# A minibinder for a Bradyrhizobium copper resistance CopC family protein

Target sequence: MSLRTLLTVAAFAVWPNWAFAHAALVGSSPGSRAVVTHMPDHIDLCFNEPVEVKFSTVQITDEKGTTIPISELKHGADPKCLSATVPPAAAGIYTVKYRVLSQDGHVVKYGFQFTVRERQPVP

Starting binder sequence: QKGKNPEEYKRELFKFMFKKFLKEVEEIKASGEEITKEILEKLKQKYIRNLKEALEDEYFNNQ

Predicted complex (target, then binder):
Amino acid sequence: MSLRTLLTVAAFAVWPNWAFAHAALVGSSPGSRAVVTHMPDHIDLCFNEPVEVKFSTVQITDEKGTTIPISELKHGADPKCLSATVPPAAAGIYTVKYRVLSQDGHVVKYGFQFTVRERQPVP
Amino acid sequence: QKGKNPEEYKRELFKFMFKKFLKEVEEIKASGEEITKEILEKLKQKYIRNLKEALEDEYFNNQ
């Protein structure tokens, strides 16, 4: 194996990783299966690559399937992240669904849940 | 997000996908591979599928 051949093999190993790793959620606030004491004032989703705000959609529903009216999506300081404001909401289990278009043209559809549980501050 | 006219949203999304298709064609040409009719058809079907997935509203309506 020539040095050129070894470098080519290493480049393929790196390239297949990003070619096989489509856009995927790498973090969120609230996190998957998180338990929080109040509905947060915003939801943030961050991906492993840049995403298109214009062609992406995020939906939050309560246990009855009622859609929570969040703001329009936008990037924050990071083009890999989407953010929207969330109005106050009751305790309960919430489902987040998203259909996100990555900058490279792939569609990611997935979801997770989080729980709003009223904190019990009684000492 | 579909805050605009739905037909304008679809046109803009189609333009986005077509641009990605053309970019991938150029990348294949740059690699030295011949652009065959079979390759073009497979790429076209890939981006048609991506477009359909990006437009699917039933994903959010199954509640």

Every structure and binding outcome here comes from prediction, and nothing was measured.

## Helix 1 and the loop after helix 2

Q: Step 1 is E12D+E56R. The binder's E12, in helix 1, pairs with target K54 and touches F55. Its loop residue E56 has a salt bridge to target K109 and a backbone hydrogen bond to R99. How does predicted binding compare with the reference, the best design so far and for now the starting binder?

A: It is predicted to be far worse, and no reliable pose emerges. Arginine may be repelled by target R99 and K109, but the two mutations cannot be separated.

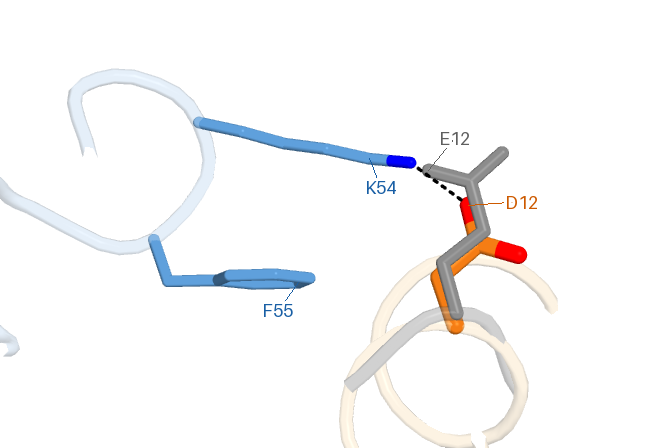
E12D beside target K54 and F55, with the old side chain gray, the new one orange and target residues blue. The close-ups each come from a single predicted structure, whose polar contacts are dashed; a bond that most other predictions lack is treated as absent in the text.

Q: Step 2 is E56S, replacing the binder glutamate that pairs with target K109. Does it improve, impair or maintain predicted binding?

A: It likely improves binding, and becomes the reference. S56 keeps the backbone bond to target R99, while binder E53 takes over the salt bridge to K109 and binder Y59 gains contact with target Y110. A small, neutral side chain may let its neighbors settle in.

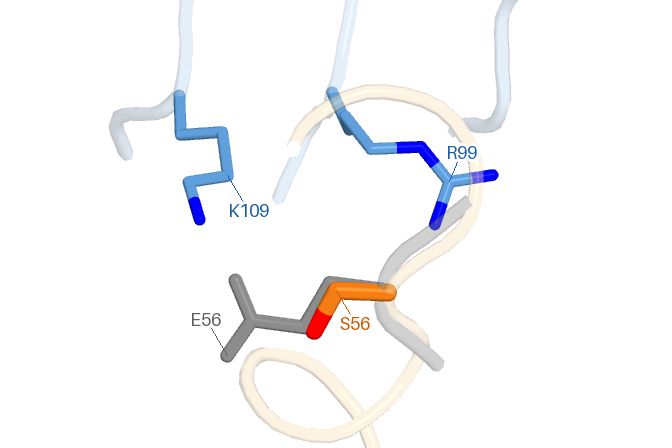
E56S with target R99 and K109.

Q: Step 3 is M17E. Binder M17, in helix 1, rests against target L101. Is the variant predicted to hold on as well as before?

A: No, it is expected to hold far less well, with no dependable pose. Placing a charge against leucine probably strips water from the carboxylate without offering it a partner.

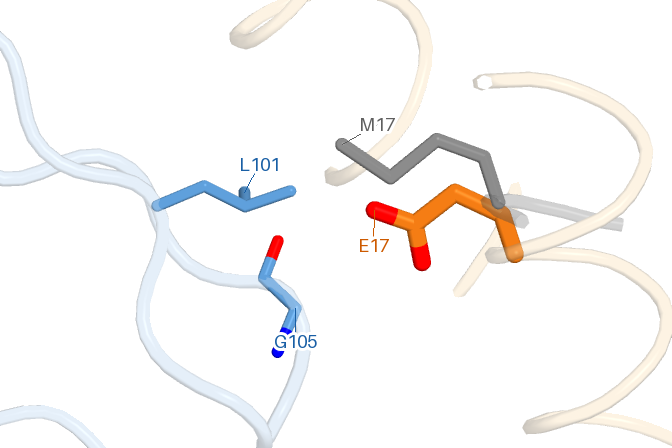
M17E with target L101 and G105.

## The chain ends, helix 3 and position 20

Q: Step 4 is Q1P+F60E. Binder Q1 hydrogen-bonds to the backbone of target K54 and L73 and touches E72. Binder F60, in helix 3, lies across target T57, Q59, K97, Y98 and R99. Is predicted binding diminished?

A: Yes, greatly. Neither new residue keeps a stable contact and the binder shifts, losing its M17 contact with target L101 and its S56 bond to R99. Proline lacks glutamine's polar side chain and glutamate lacks a ring, so either could be responsible.

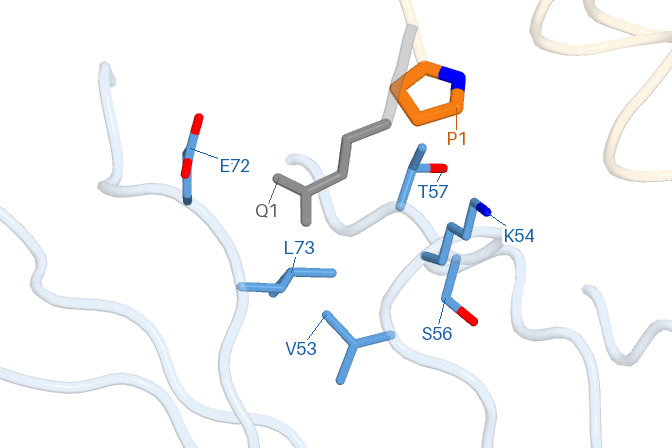
Q1P near target K54, S56, E72 and L73.

Q: Step 5 is K20L+L55D. Binder K20, in helix 1, bonds to the backbone of target Q103 and touches D104, while binder L55, in helix 2, only grazes target R99. True or false: the variant is predicted to bind less well than the reference.

A: False; predicted binding is better, and this becomes the reference. L20 leans on target D104, and D55 still just brushes R99. Binder Q1 gains a backbone bond to target S56, and binder Y9 a hydrogen bond to R99. Leucine may stabilize helix 1 and aspartate may suit the positive charge nearby, but neither is tested alone.

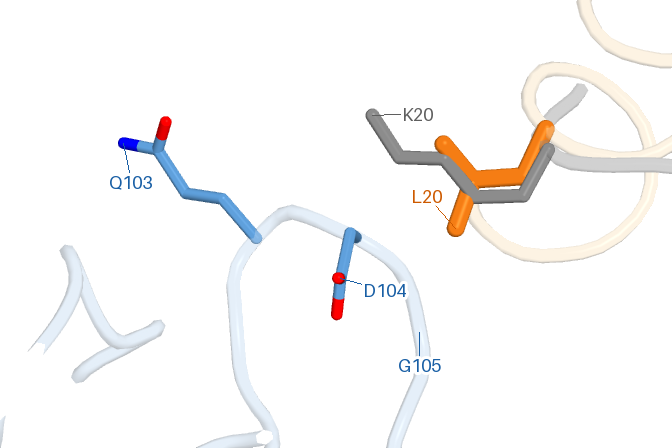
K20L with target Q103, D104 and G105.

Q: Step 6 is L20Q, replacing the binder leucine that leans on target D104. How does predicted binding compare with the reference?

A: It is predicted to be worse. Q20 only skims target Q103, D104 and G105, though binder N62 gains a backbone bond to target K97. Close nonpolar contact seems more useful here than a polar group without a partner.

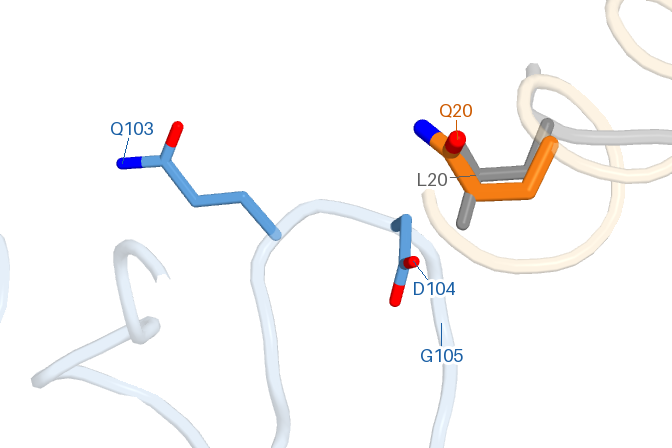
L20Q with target Q103, D104 and G105.

Q: Step 7 is Q1H+Q63A. Binder Q1 bonds to the backbone of target K54, S56 and L73 and touches E72, and binder Q63 hydrogen-bonds to target Q59. Is predicted binding improved, impaired or maintained?

A: It is likely impaired. H1 keeps target K54 and E72 but loses S56 and L73, and A63 merely grazes G65 and K97. Both ends give up hydrogen bonds, and either loss could matter.

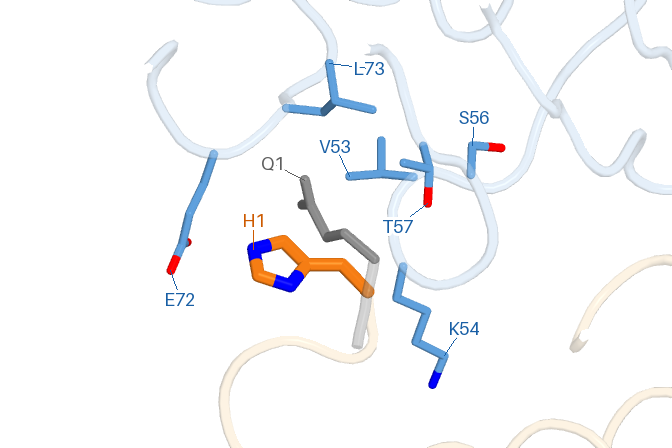
Q1H near target K54, S56, E72 and L73.

Q: Step 8 is Q1M+D57E. Binder Q1 bonds to the target backbone around K54 and L73, and binder D57, in helix 3, forms a salt bridge with target R99. Does the modelled variant hold on as well as before?

A: No, its predicted hold is much weaker. M1 scarcely reaches target T57. E57 keeps the salt bridge, but binder Y59 loses its backbone bond to target K97. Methionine may fail to anchor the terminus, or the longer acid may displace helix 3.

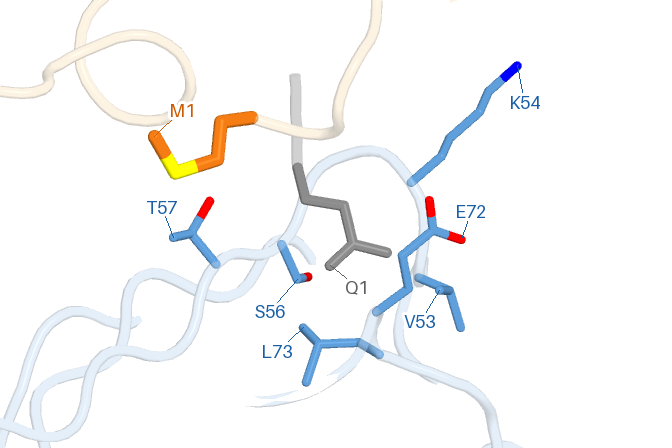
Q1M near target K54, T57, E72 and L73.

Q: Step 9 is F60Y. Binder F60 covers the target strands at T57, Q59, K97, Y98 and R99. Is predicted binding diminished?

A: Yes, severely. Y60 sits against target K109 and Y110 instead, and binder Q1 loses its hold on target S56 and L73. The original site apparently suits a nonpolar ring and has no place for an added hydroxyl.

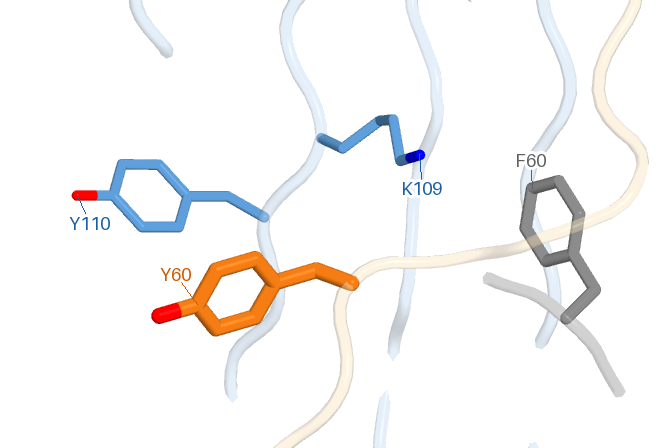
F60Y with target K109 and Y110, the old binder laid onto the new pose.

## The patch between target F55 and L101

Q: Step 10 is F16N. Binder F16, in helix 1, nestles among target E52, F55, L101 and Q103. True or false: the variant is predicted to bind less well than the reference.

A: True, predicted binding is worse. N16 reaches only target F55, probably because a small polar side chain cannot span the patch.

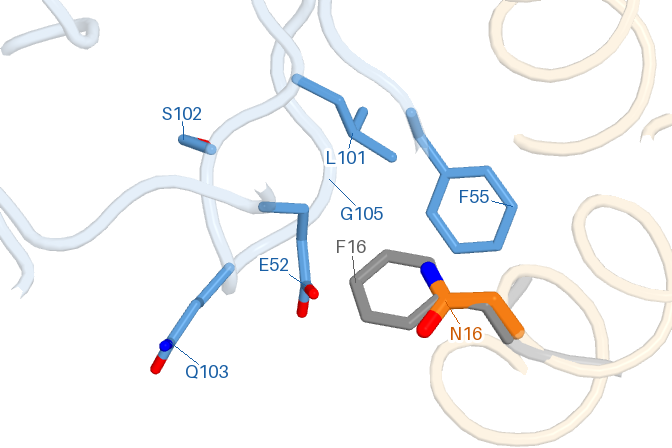
F16N with target E52, F55, L101 and Q103.

Q: Step 11 is F16T, replacing the same binder ring among target E52, F55, L101 and Q103. How does predicted binding compare with the reference?

A: It is predicted to be far worse. T16 also retains only target F55. The contacts do not explain the larger drop, though threonine's branching near the backbone may strain the helix.

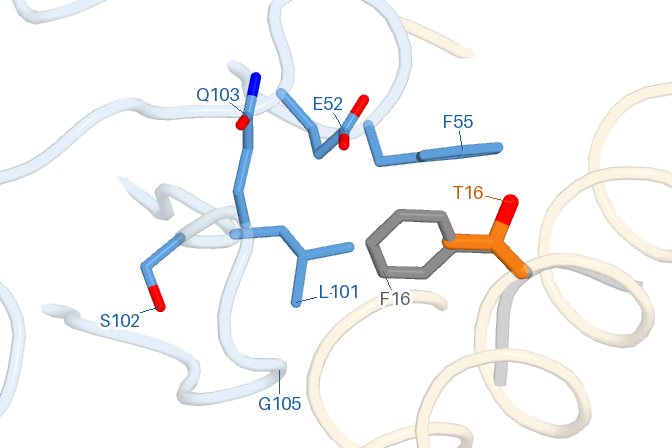
F16T with target E52, F55, L101 and Q103.

Q: Step 12 is F16L+E53F. Binder F16 spans the patch from target F55 to L101, and binder E53, in helix 2, lies against target V107. Does the pair improve, impair or maintain predicted binding?

A: It likely impairs binding greatly, leaving no trustworthy pose. Leucine may underfill the patch, or the new ring may crowd the area near target V107.

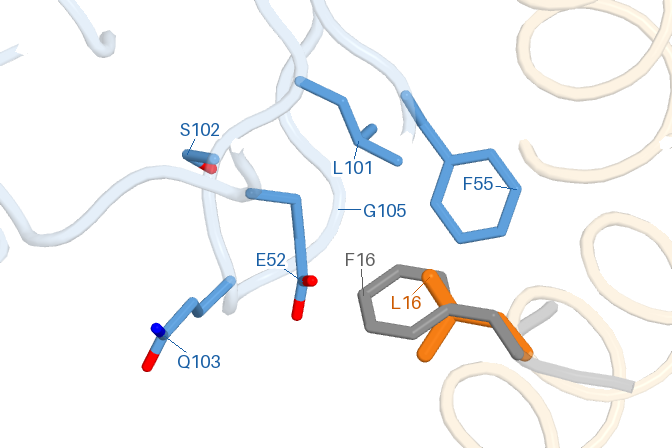
F16L with target E52, F55, L101 and Q103.

## Around target R99 and V107

Q: Step 13 is A54G. Binder A54, in helix 2, hydrogen-bonds through its backbone to target R99. Is the variant expected to hold on as well as before?

A: No, its predicted grip is far weaker. G54 keeps that bond, but binder Q1 and Y59 lose their backbone bonds to target S56 and K97, respectively. Glycine's flexibility may loosen the end of the helix and what follows it.

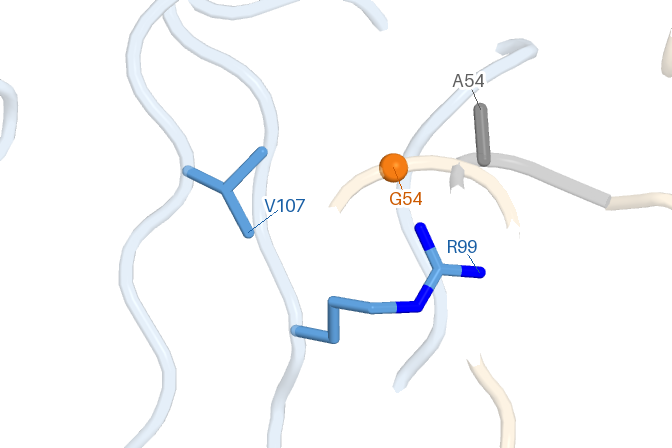
A54G with target R99 and V107.

Q: Step 14 is D57S, replacing the binder aspartate that pairs with target R99. Is predicted binding diminished?

A: Yes, sharply. S57 has no lasting target contact, the pose moves, and binder Q1 lets go of target S56 and L73. The salt bridge probably helps position the whole binder.

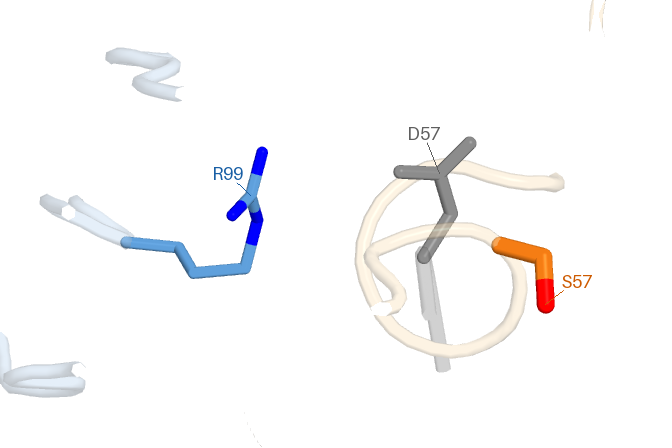
D57S with target R99.

Q: Step 15 is M17F+E53F. Binder M17 touches target L101, and binder E53 touches target V107. True or false: predicted binding falls below that of the reference.

A: True, and by a wide margin. Both rings keep those contacts, and F17 adds target G105. However, hydrogen bonds vanish from binder Y9 to target R99, from N50 to G105 and from Y59 to K97. The extra bulk may wedge the surfaces apart, though neither ring can be singled out.

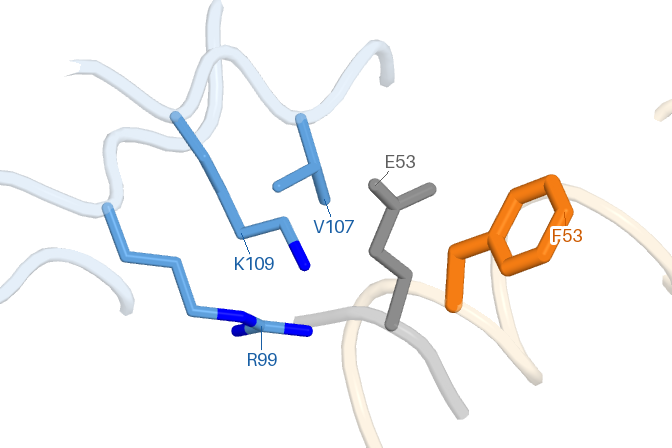
E53F with target R99, V107 and K109.

## Beside target F55

Q: Step 16 is E12Q. In the reference, binder E12 touches target F55 but no longer pairs with K54. How does predicted binding compare?

A: It is predicted to be comparable, and the reference stays. Q12 rests against target F55 as glutamate does, suggesting that the charge is dispensable here.

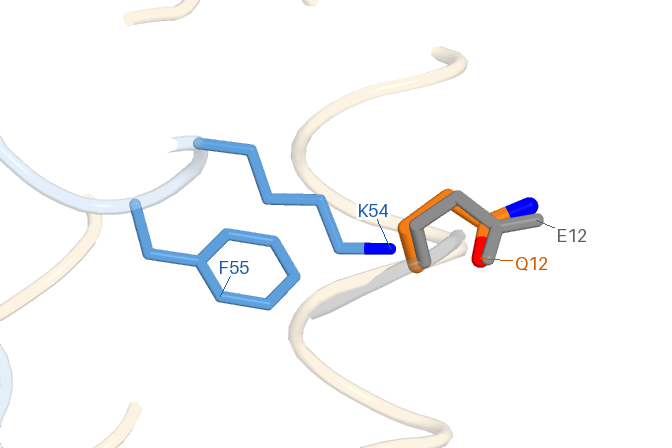
E12Q with target K54 and F55.

Q: Step 17 is F16W+L20H. Binder F16 contacts target E52, F55, L101 and Q103, and binder L20 contacts target D104. Is predicted binding improved, impaired or maintained?

A: It is likely impaired. W16 keeps the old contacts and adds target G105, while H20 leaves D104 and only brushes Q103. This resembles L20Q, so histidine could account for the drop, and tryptophan's own effect remains unknown.

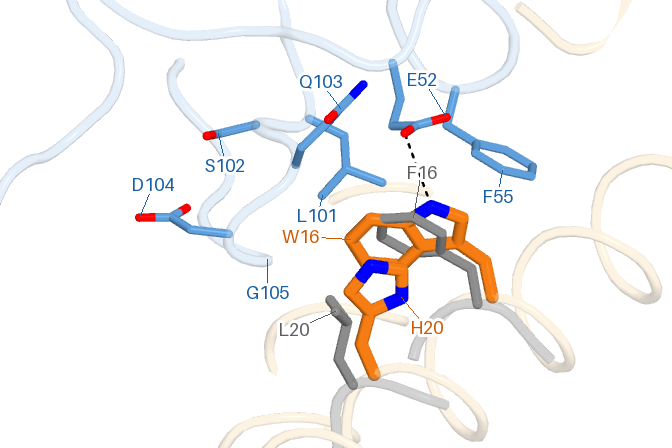
F16W+L20H with target E52, F55, L101, Q103, D104 and G105.

Q: Step 18 is A54M, at the binder alanine whose backbone bonds to target R99. Is the variant predicted to hold on as well as before?

A: No, it is expected to hold much less well. M54 reaches target F55, R99, L101 and V107, but the backbone bond disappears. Binder Y9 trades its bond to target R99 for one to F55, Y59 trades G111 for Y98, and Q1 loses its bond to L73. Together with A54G, this suggests that alanine supports the helix without crowding the interface.

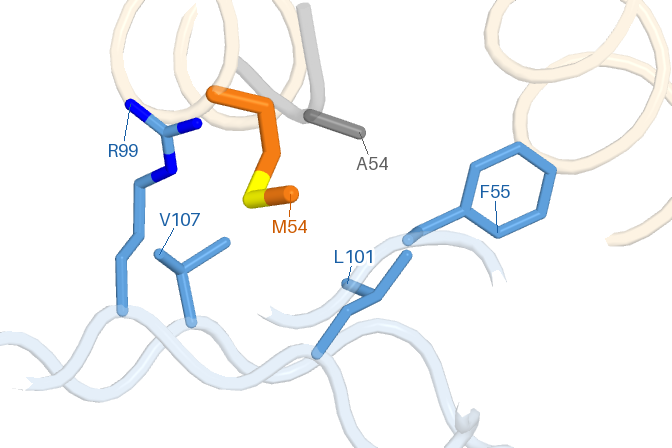
A54M with target F55, R99, L101 and V107.

## What this target wants

The best design comes from step 5 and carries K20L+L55D+E56S. It is predicted to bind far better than the starting binder, with a confidently modelled interface.

Final binder sequence: QKGKNPEEYKRELFKFMFKLFLKEVEEIKASGEEITKEILEKLKQKYIRNLKEADSDEYFNNQ

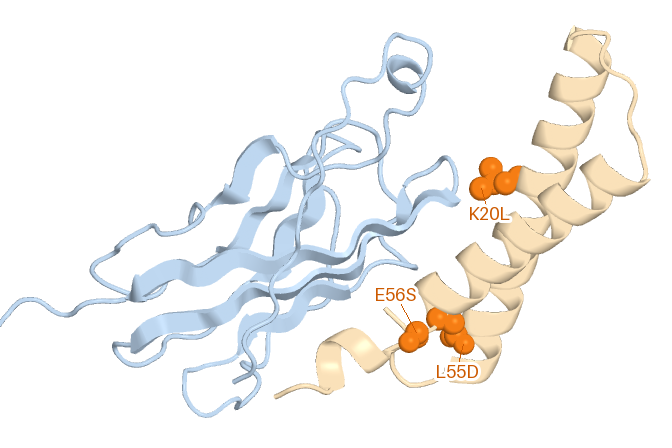
The whole final complex, with the target pale blue, the binder pale orange and side chains that differ from the start as orange spheres.

On binder helix 1, the predictions favor phenylalanine at 16 and methionine at 17 against the target's F55 and L101 patch, with Y9 and L13 also covering F55. Leucine does better than glutamine at 20, and position 12 accepts glutamate or glutamine.

Around target R99, they favor alanine at binder position 54, serine at 56 and aspartate at 57. Binder Y59 and F60 lie on the target strands, with phenylalanine strongly preferred to tyrosine at 60. The terminal glutamines hydrogen-bond to the target and seem worth keeping, although they are changed only alongside other mutations.

The predictions argue against small polar residues at binder position 16, glutamate at 17, glycine or a long side chain at 54, and loss of the acid at 57. Added bulk deserves caution, since new contacts can come at the expense of existing hydrogen bonds.